The target was peptidyl-prolyl cis-trans isomerase-like 4 from Sphingobacteriaceae, in a sequence that may represent just one domain of the protein.

Target sequence: MTKLFVVGFPRDMDKTELLELFSLHGLVDLVTVVTDKETDVSLGYGFIHMNDEAGARRAIAALDGAEIDDRKISVRVADNKNAPVAPTPPPVKKKRPRRTF

The binding site lay across the target's strands, where F5, V7, Y45 and F47 formed a largely nonpolar surface. Around it were the basic residues K3, R71, K72 and R76 and loops carrying R11, D36, K37, L43 and D79. The binder was a 69-residue minibinder that met this site with two helices.

Starting design: SEAALRRQYADMYEEFRRMAIENLAREAGLPPEGATEEDLPPEARRFLRKVMRHVREHLEEELEAELSQ

In silico complex, binder last:
Amino acid sequence: MTKLFVVGFPRDMDKTELLELFSLHGLVDLVTVVTDKETDVSLGYGFIHMNDEAGARRAIAALDGAEIDDRKISVRVADNKNAPVAPTPPPVKKKRPRRTF
Amino acid sequence: SEAALRRQYADMYEEFRRMAIENLAREAGLPPEGATEEDLPPEARRFLRKVMRHVREHLEEELEAELSQ
């Protein structure tokens, strides 16, 4: 299991949408959305538990820096010890995913 | 070890906080790289504190569960 932080997603994006989005890249064990305890409104921050590191790496490669509803999201491994710096060349230019889910 | 696990969770908390500050700075039209909590507008600082309180609670629950194994 690899833990991911996801930050900056649209506040109307719920657990189901996050689950569907990350499931494109691997098996998802758990989705947690940080909500305001008084209003139950999403704060746009959360945690994704991916079943394995390969799925987590695919999710980061696809989603980190992506724009959803004009919001740029960030996805990073929470436990940096489990994600060694790969010698994979960094993308030459920023990804511009035109993804509609 | 317990000490190593507690350090791991402290590092996770600080990384999440750094990501949150960068995101809030960008949304406020500030350079996200190197931004600090003091750079943020008052509303963003209050929002950051609310988010990080929930994050801390979540991470403490996970840490406690792992320590109980």

All structures and binding effects described here were predicted by computation, and none was measured in a laboratory. Each mutant was made from, and compared with, the best design up to that point, called the working design.

The mutation E27→D, in the binder's first helix, left predicted binding unchanged. Aspartate is shorter than glutamate but still formed the salt bridge with target R71, suggesting that either acid could reach this partner. The working design kept E27.

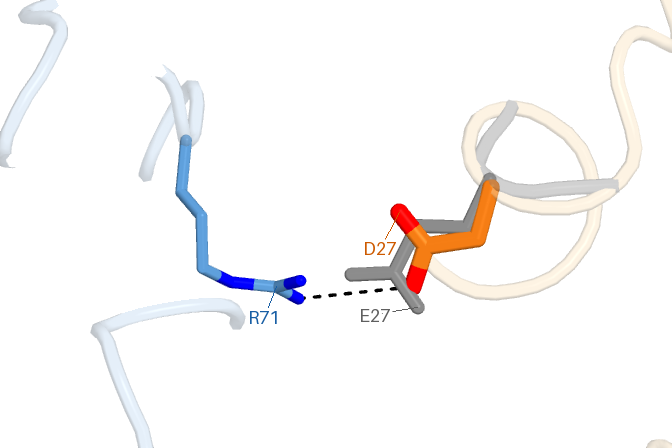
E27→D beside target R71, with the old side chain in gray, the new one in orange and target residues in blue. These views use one predicted model apiece and draw its polar contacts as dashes; the discussion ignores those that don't recur across predictions.

With H54→Y, in the second helix, computed binding went up. Histidine had packed against target V34 and K37 and hydrogen-bonded to the backbone of T35. Tyrosine lay against the whole stretch from V34 to K37 as well as L43, and bonded to the backbone of K37 instead. The larger ring probably covered this loop more fully while still offering a polar group. This mutant became the working design.

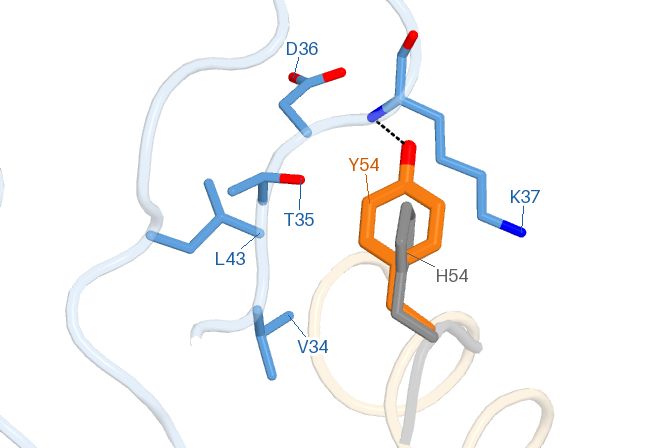
H54→Y with target V34, T35, D36, K37 and L43.

E66→D, near the end of the second helix, sharply reduced predicted binding and was discarded. Glutamate had formed a salt bridge with target K3, whereas aspartate only grazed K3 and D79. The binder also shifted on the target, and its Q8 lost a hydrogen bond to target D79. The change of pose may have mattered more than the missing bridge itself.

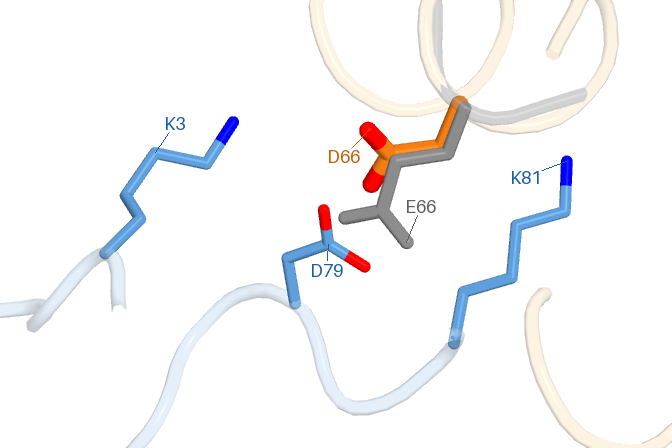
E66→D near target K3, D79 and K81, with the old binder laid onto the new pose.

Predicted binding held steady after E15→M in the first helix. Glutamate had packed on target F5, paired with R76 and hydrogen-bonded to N80. Methionine lay against F5 and R76, and the salt bridge from binder E22 to R76 also disappeared. Nonpolar packing may have offset the lost polar contacts. E15 was retained.

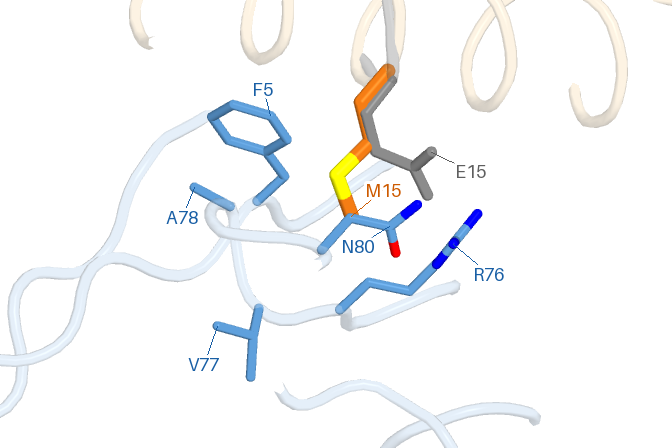
E15→M with target F5, R76, V77, A78 and N80.

Computed binding went down with Y9→F, also in the first helix. Removing the hydroxyl ended the hydrogen bond to target K3, and the bare ring found no lasting contact. Binder H58 and E62 made new contacts with K3, but E66 lost its salt bridge there. The hydroxyl seemed to help organize the polar groups around this lysine, and Y9 stayed.

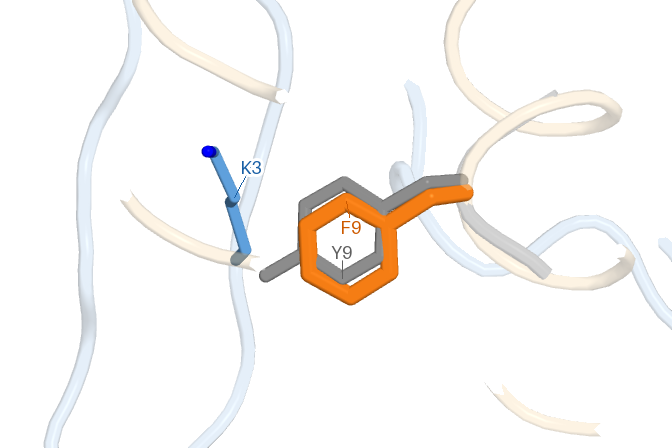
Y9→F beside target K3.

The binder mutation F47→E, in the second helix, improved predicted binding. Phenylalanine had rested on target R11, L43 and Y45, and glutamate exchanged that packing for a salt bridge with R11. Beside an arginine at the rim of the site, a complementary charge was apparently worth more than a ring. Binder Y54 also resettled, giving up its packing on target D36 and K37, touching T32 and bonding to the backbone of V33. The working design now carried both Y54 and E47.

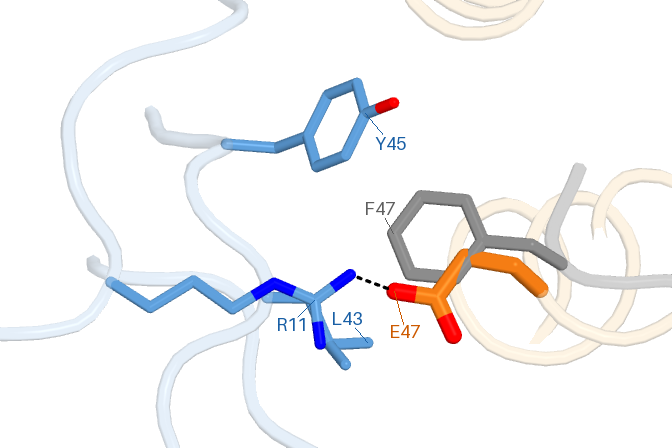
Binder F47→E with target R11, L43 and Y45.

A20→E, in the first helix, caused a large fall in computed binding and was rejected. Alanine had sat against target Y45. Glutamate instead formed salt bridges with R11 and R71, but in a shifted pose in which binder Q8, Y9 and M12 lost their contacts with target D79, K3 and A78, respectively. A long, charged side chain probably could not fit where the methyl group had been, and its new bridges did not make up for the displacement.

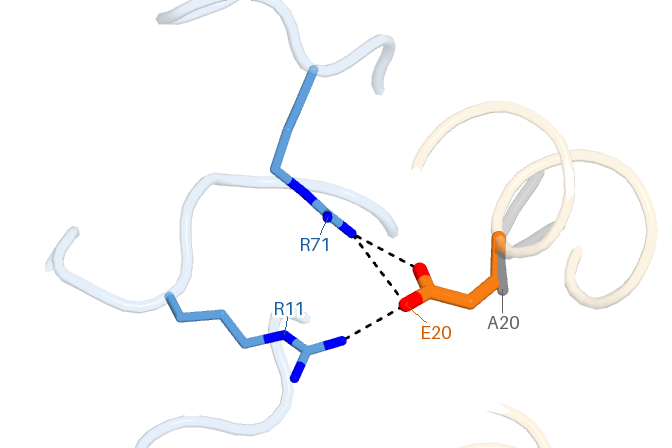
A20→E with target R11 and R71, with the old binder laid onto the new pose.

For H58→Y, in the second helix, predicted binding was essentially the same. Both rings packed on target T32 and F47, and tyrosine added a hydrogen bond to H49. Such a bond can gain little when it replaces bonds to water, which may have been the case here. H58 was kept.

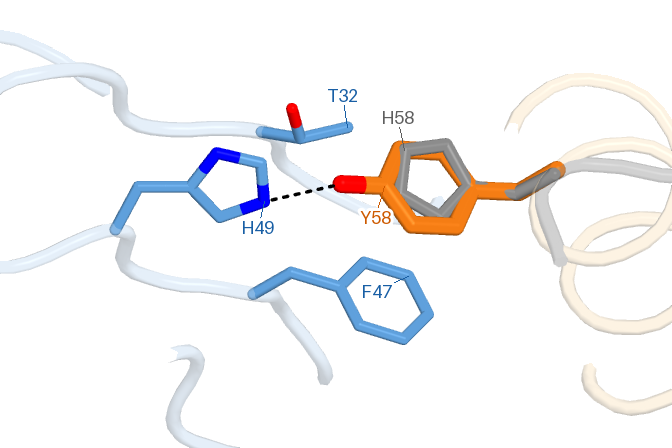
H58→Y with target T32, F47 and H49.

F16→M, in the first helix, reduced predicted binding. Phenylalanine had spanned target F5, V7, Y45 and F47 at the center of the site, but methionine touched only F5. Although nonpolar, a flexible chain was presumably a poor substitute for a flat ring among these aromatic residues, and the mutation was dropped.

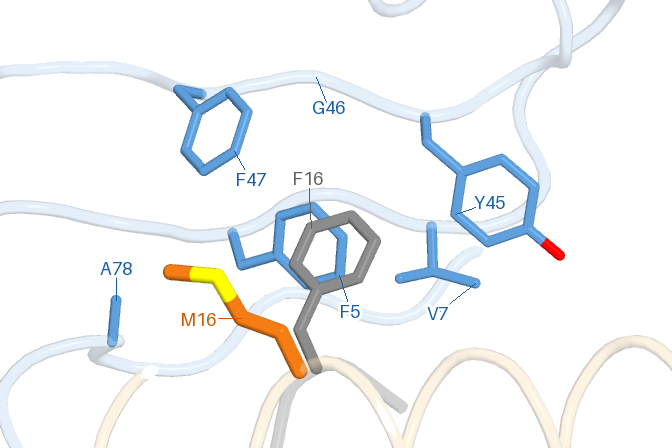
F16→M with target F5, V7, Y45, G46, F47 and A78.

When the same position was changed by F16→A, computed binding went down steeply. Alanine likewise reached only target F5, which binder M12 and E15 no longer touched. New packing from binder V55 on target F5 and binder L59 on target F47 did not compensate. The loss deepened as the side chain shrank, consistent with a need to fill this space, so F16 remained.

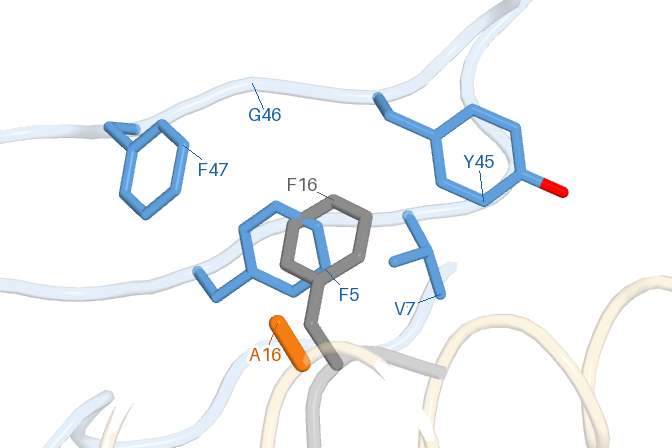
F16→A with target F5, V7, Y45, G46 and F47.

E15→M, repeated in the design that now carried E47, again made no real difference to predicted binding. Methionine kept the contact with target F5 and replaced the salt bridge to R76 with packing. Binder R18 also ceased to lie close to the like-charged R76, with no net benefit. The position appeared to accept either long side chain, and E15 was left in place.

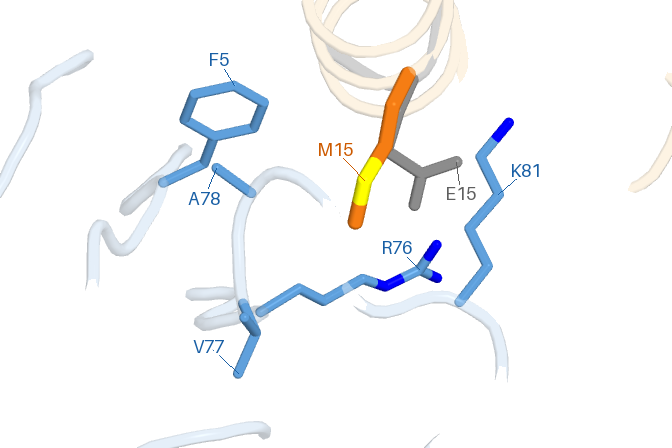
E15→M with target F5, R76, V77, A78 and K81.

Computed binding dropped markedly with L24→A in the first helix. Leucine had only brushed target Y45, and alanine made no stable contact, so direct interactions did not explain the size of the loss. Contacts also changed far away, at binder Q8, K50 and Y54. The leucine may have supported the binder's own helix packing, and it was retained.

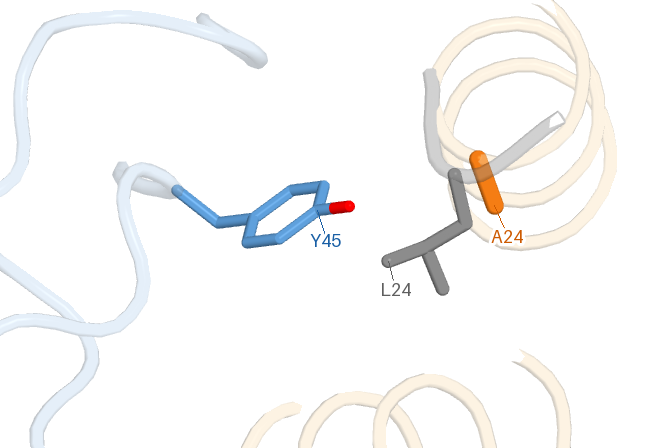
L24→A near target Y45.

V51→I, in the second helix, had no appreciable effect on predicted binding. Isoleucine packed on target L43 and Y45 just as valine had, and binder N23 gained packing on Y45. There seemed to be room for the extra carbon but little reward for it. The working design kept V51.

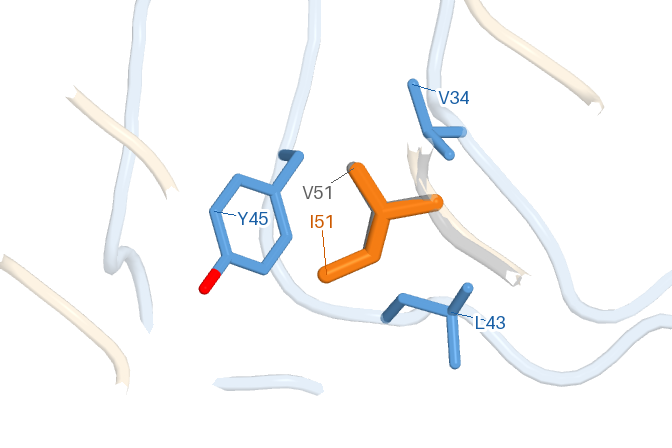
V51→I with target V34, L43 and Y45.

E66→D, this time alongside E47, left computed binding about where it was, and was not adopted. Aspartate again lost the salt bridge and made only slight contact with target K3, but the binder held its position. The bridge was therefore dispensable in this design, and the earlier large loss more likely reflected the shift in pose.

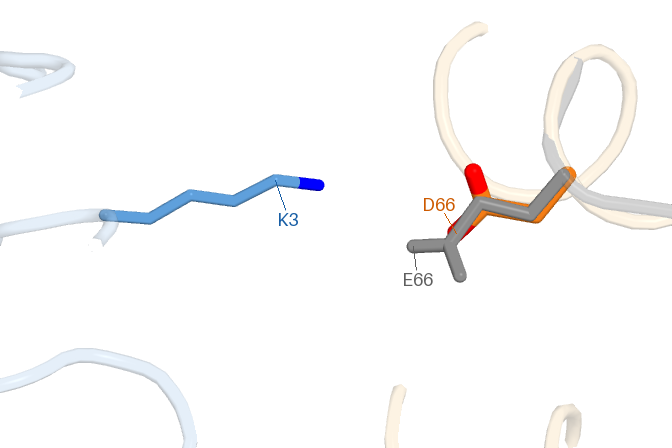
E66→D beside target K3.

The binder mutation E47→Y greatly reduced predicted binding. It removed the acid that had paired with target R11, and the mutant could not be placed on the target with confidence, so its contacts could not be interpreted. Because phenylalanine had supported a bound pose here, neither the lost charge nor an aromatic ring alone explained so severe a result. E47 was kept.

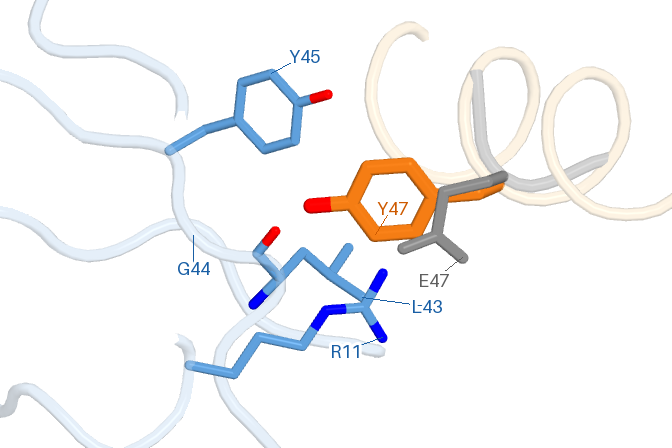
Binder E47→Y near target R11, L43, G44 and Y45, with the mutant laid onto the earlier design's pose.

With V51→A, computed binding went down a long way. Alanine still touched target Y45 but no longer reached L43, and binder N23 lost its hydrogen bond to Y45. Since valine and isoleucine had performed alike, the position probably needed enough nonpolar bulk to span L43 and Y45. V51 stayed.

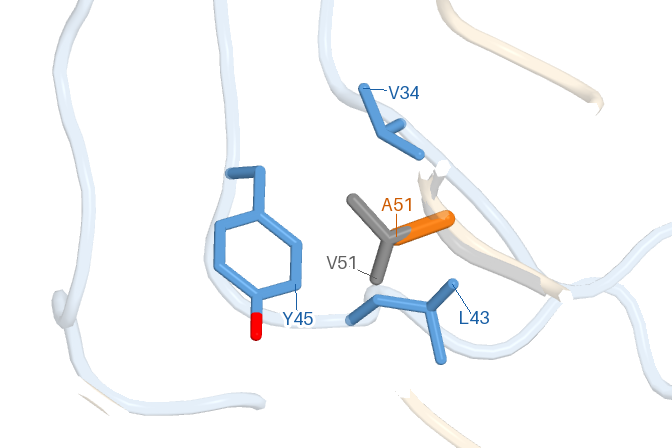
V51→A with target V34, L43 and Y45.

Predicted binding was unchanged by A4→G, near the start of the first helix. Neither residue made persistent contact with the target, and glycine's weaker preference for helices seemed to matter little so close to the terminus. The mutation was not carried forward.

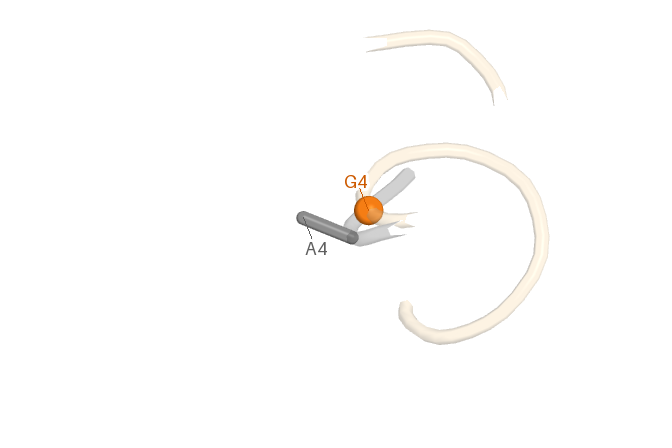
A4→G, with no target residue close enough to be drawn.

The best design overall combined H54→Y and F47→E. Its predicted binding was much improved over that of the starting design, and its interface was modelled with confidence.

Final design: SEAALRRQYADMYEEFRRMAIENLAREAGLPPEGATEEDLPPEARRELRKVMRYVREHLEEELEAELSQ

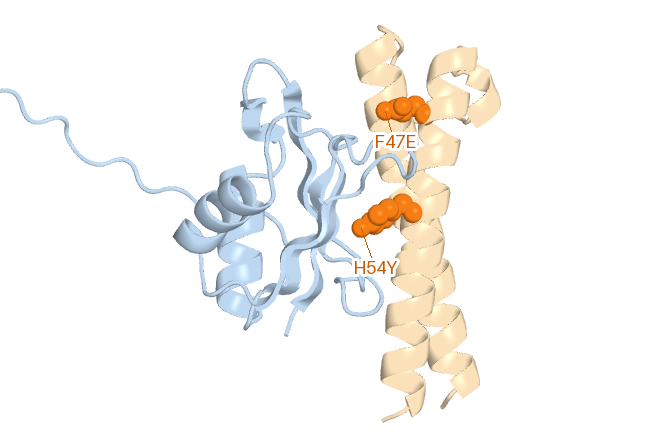
The final complex, with the target in pale blue, the binder in pale orange and the side chains that differ from the start as orange spheres.

Taken together, the predictions favored a well-filled nonpolar center on the target's strands. The binder needed an aromatic ring at position 16, over target F5, V7, Y45 and F47, and valine or isoleucine at 51, against L43 and Y45. Alanine at 20 and leucine at 24 were preferred to the replacements tried. Binder M12 and M19 also packed on this surface but were never varied.

At the rim, the predictions favored tyrosine at 54 along the target segment around V34, glutamate at 47 facing R11, and tyrosine at 9 with its hydroxyl directed at K3. There was more freedom at positions 4, 15, 27 and 58, while glutamate was the safer choice at 66. The changes to avoid were shrinking the side chains at 16, 24 or 51, removing the hydroxyl at 9, placing tyrosine at 47, and introducing a long acid at 20, where new salt bridges came at the expense of the modelled pose.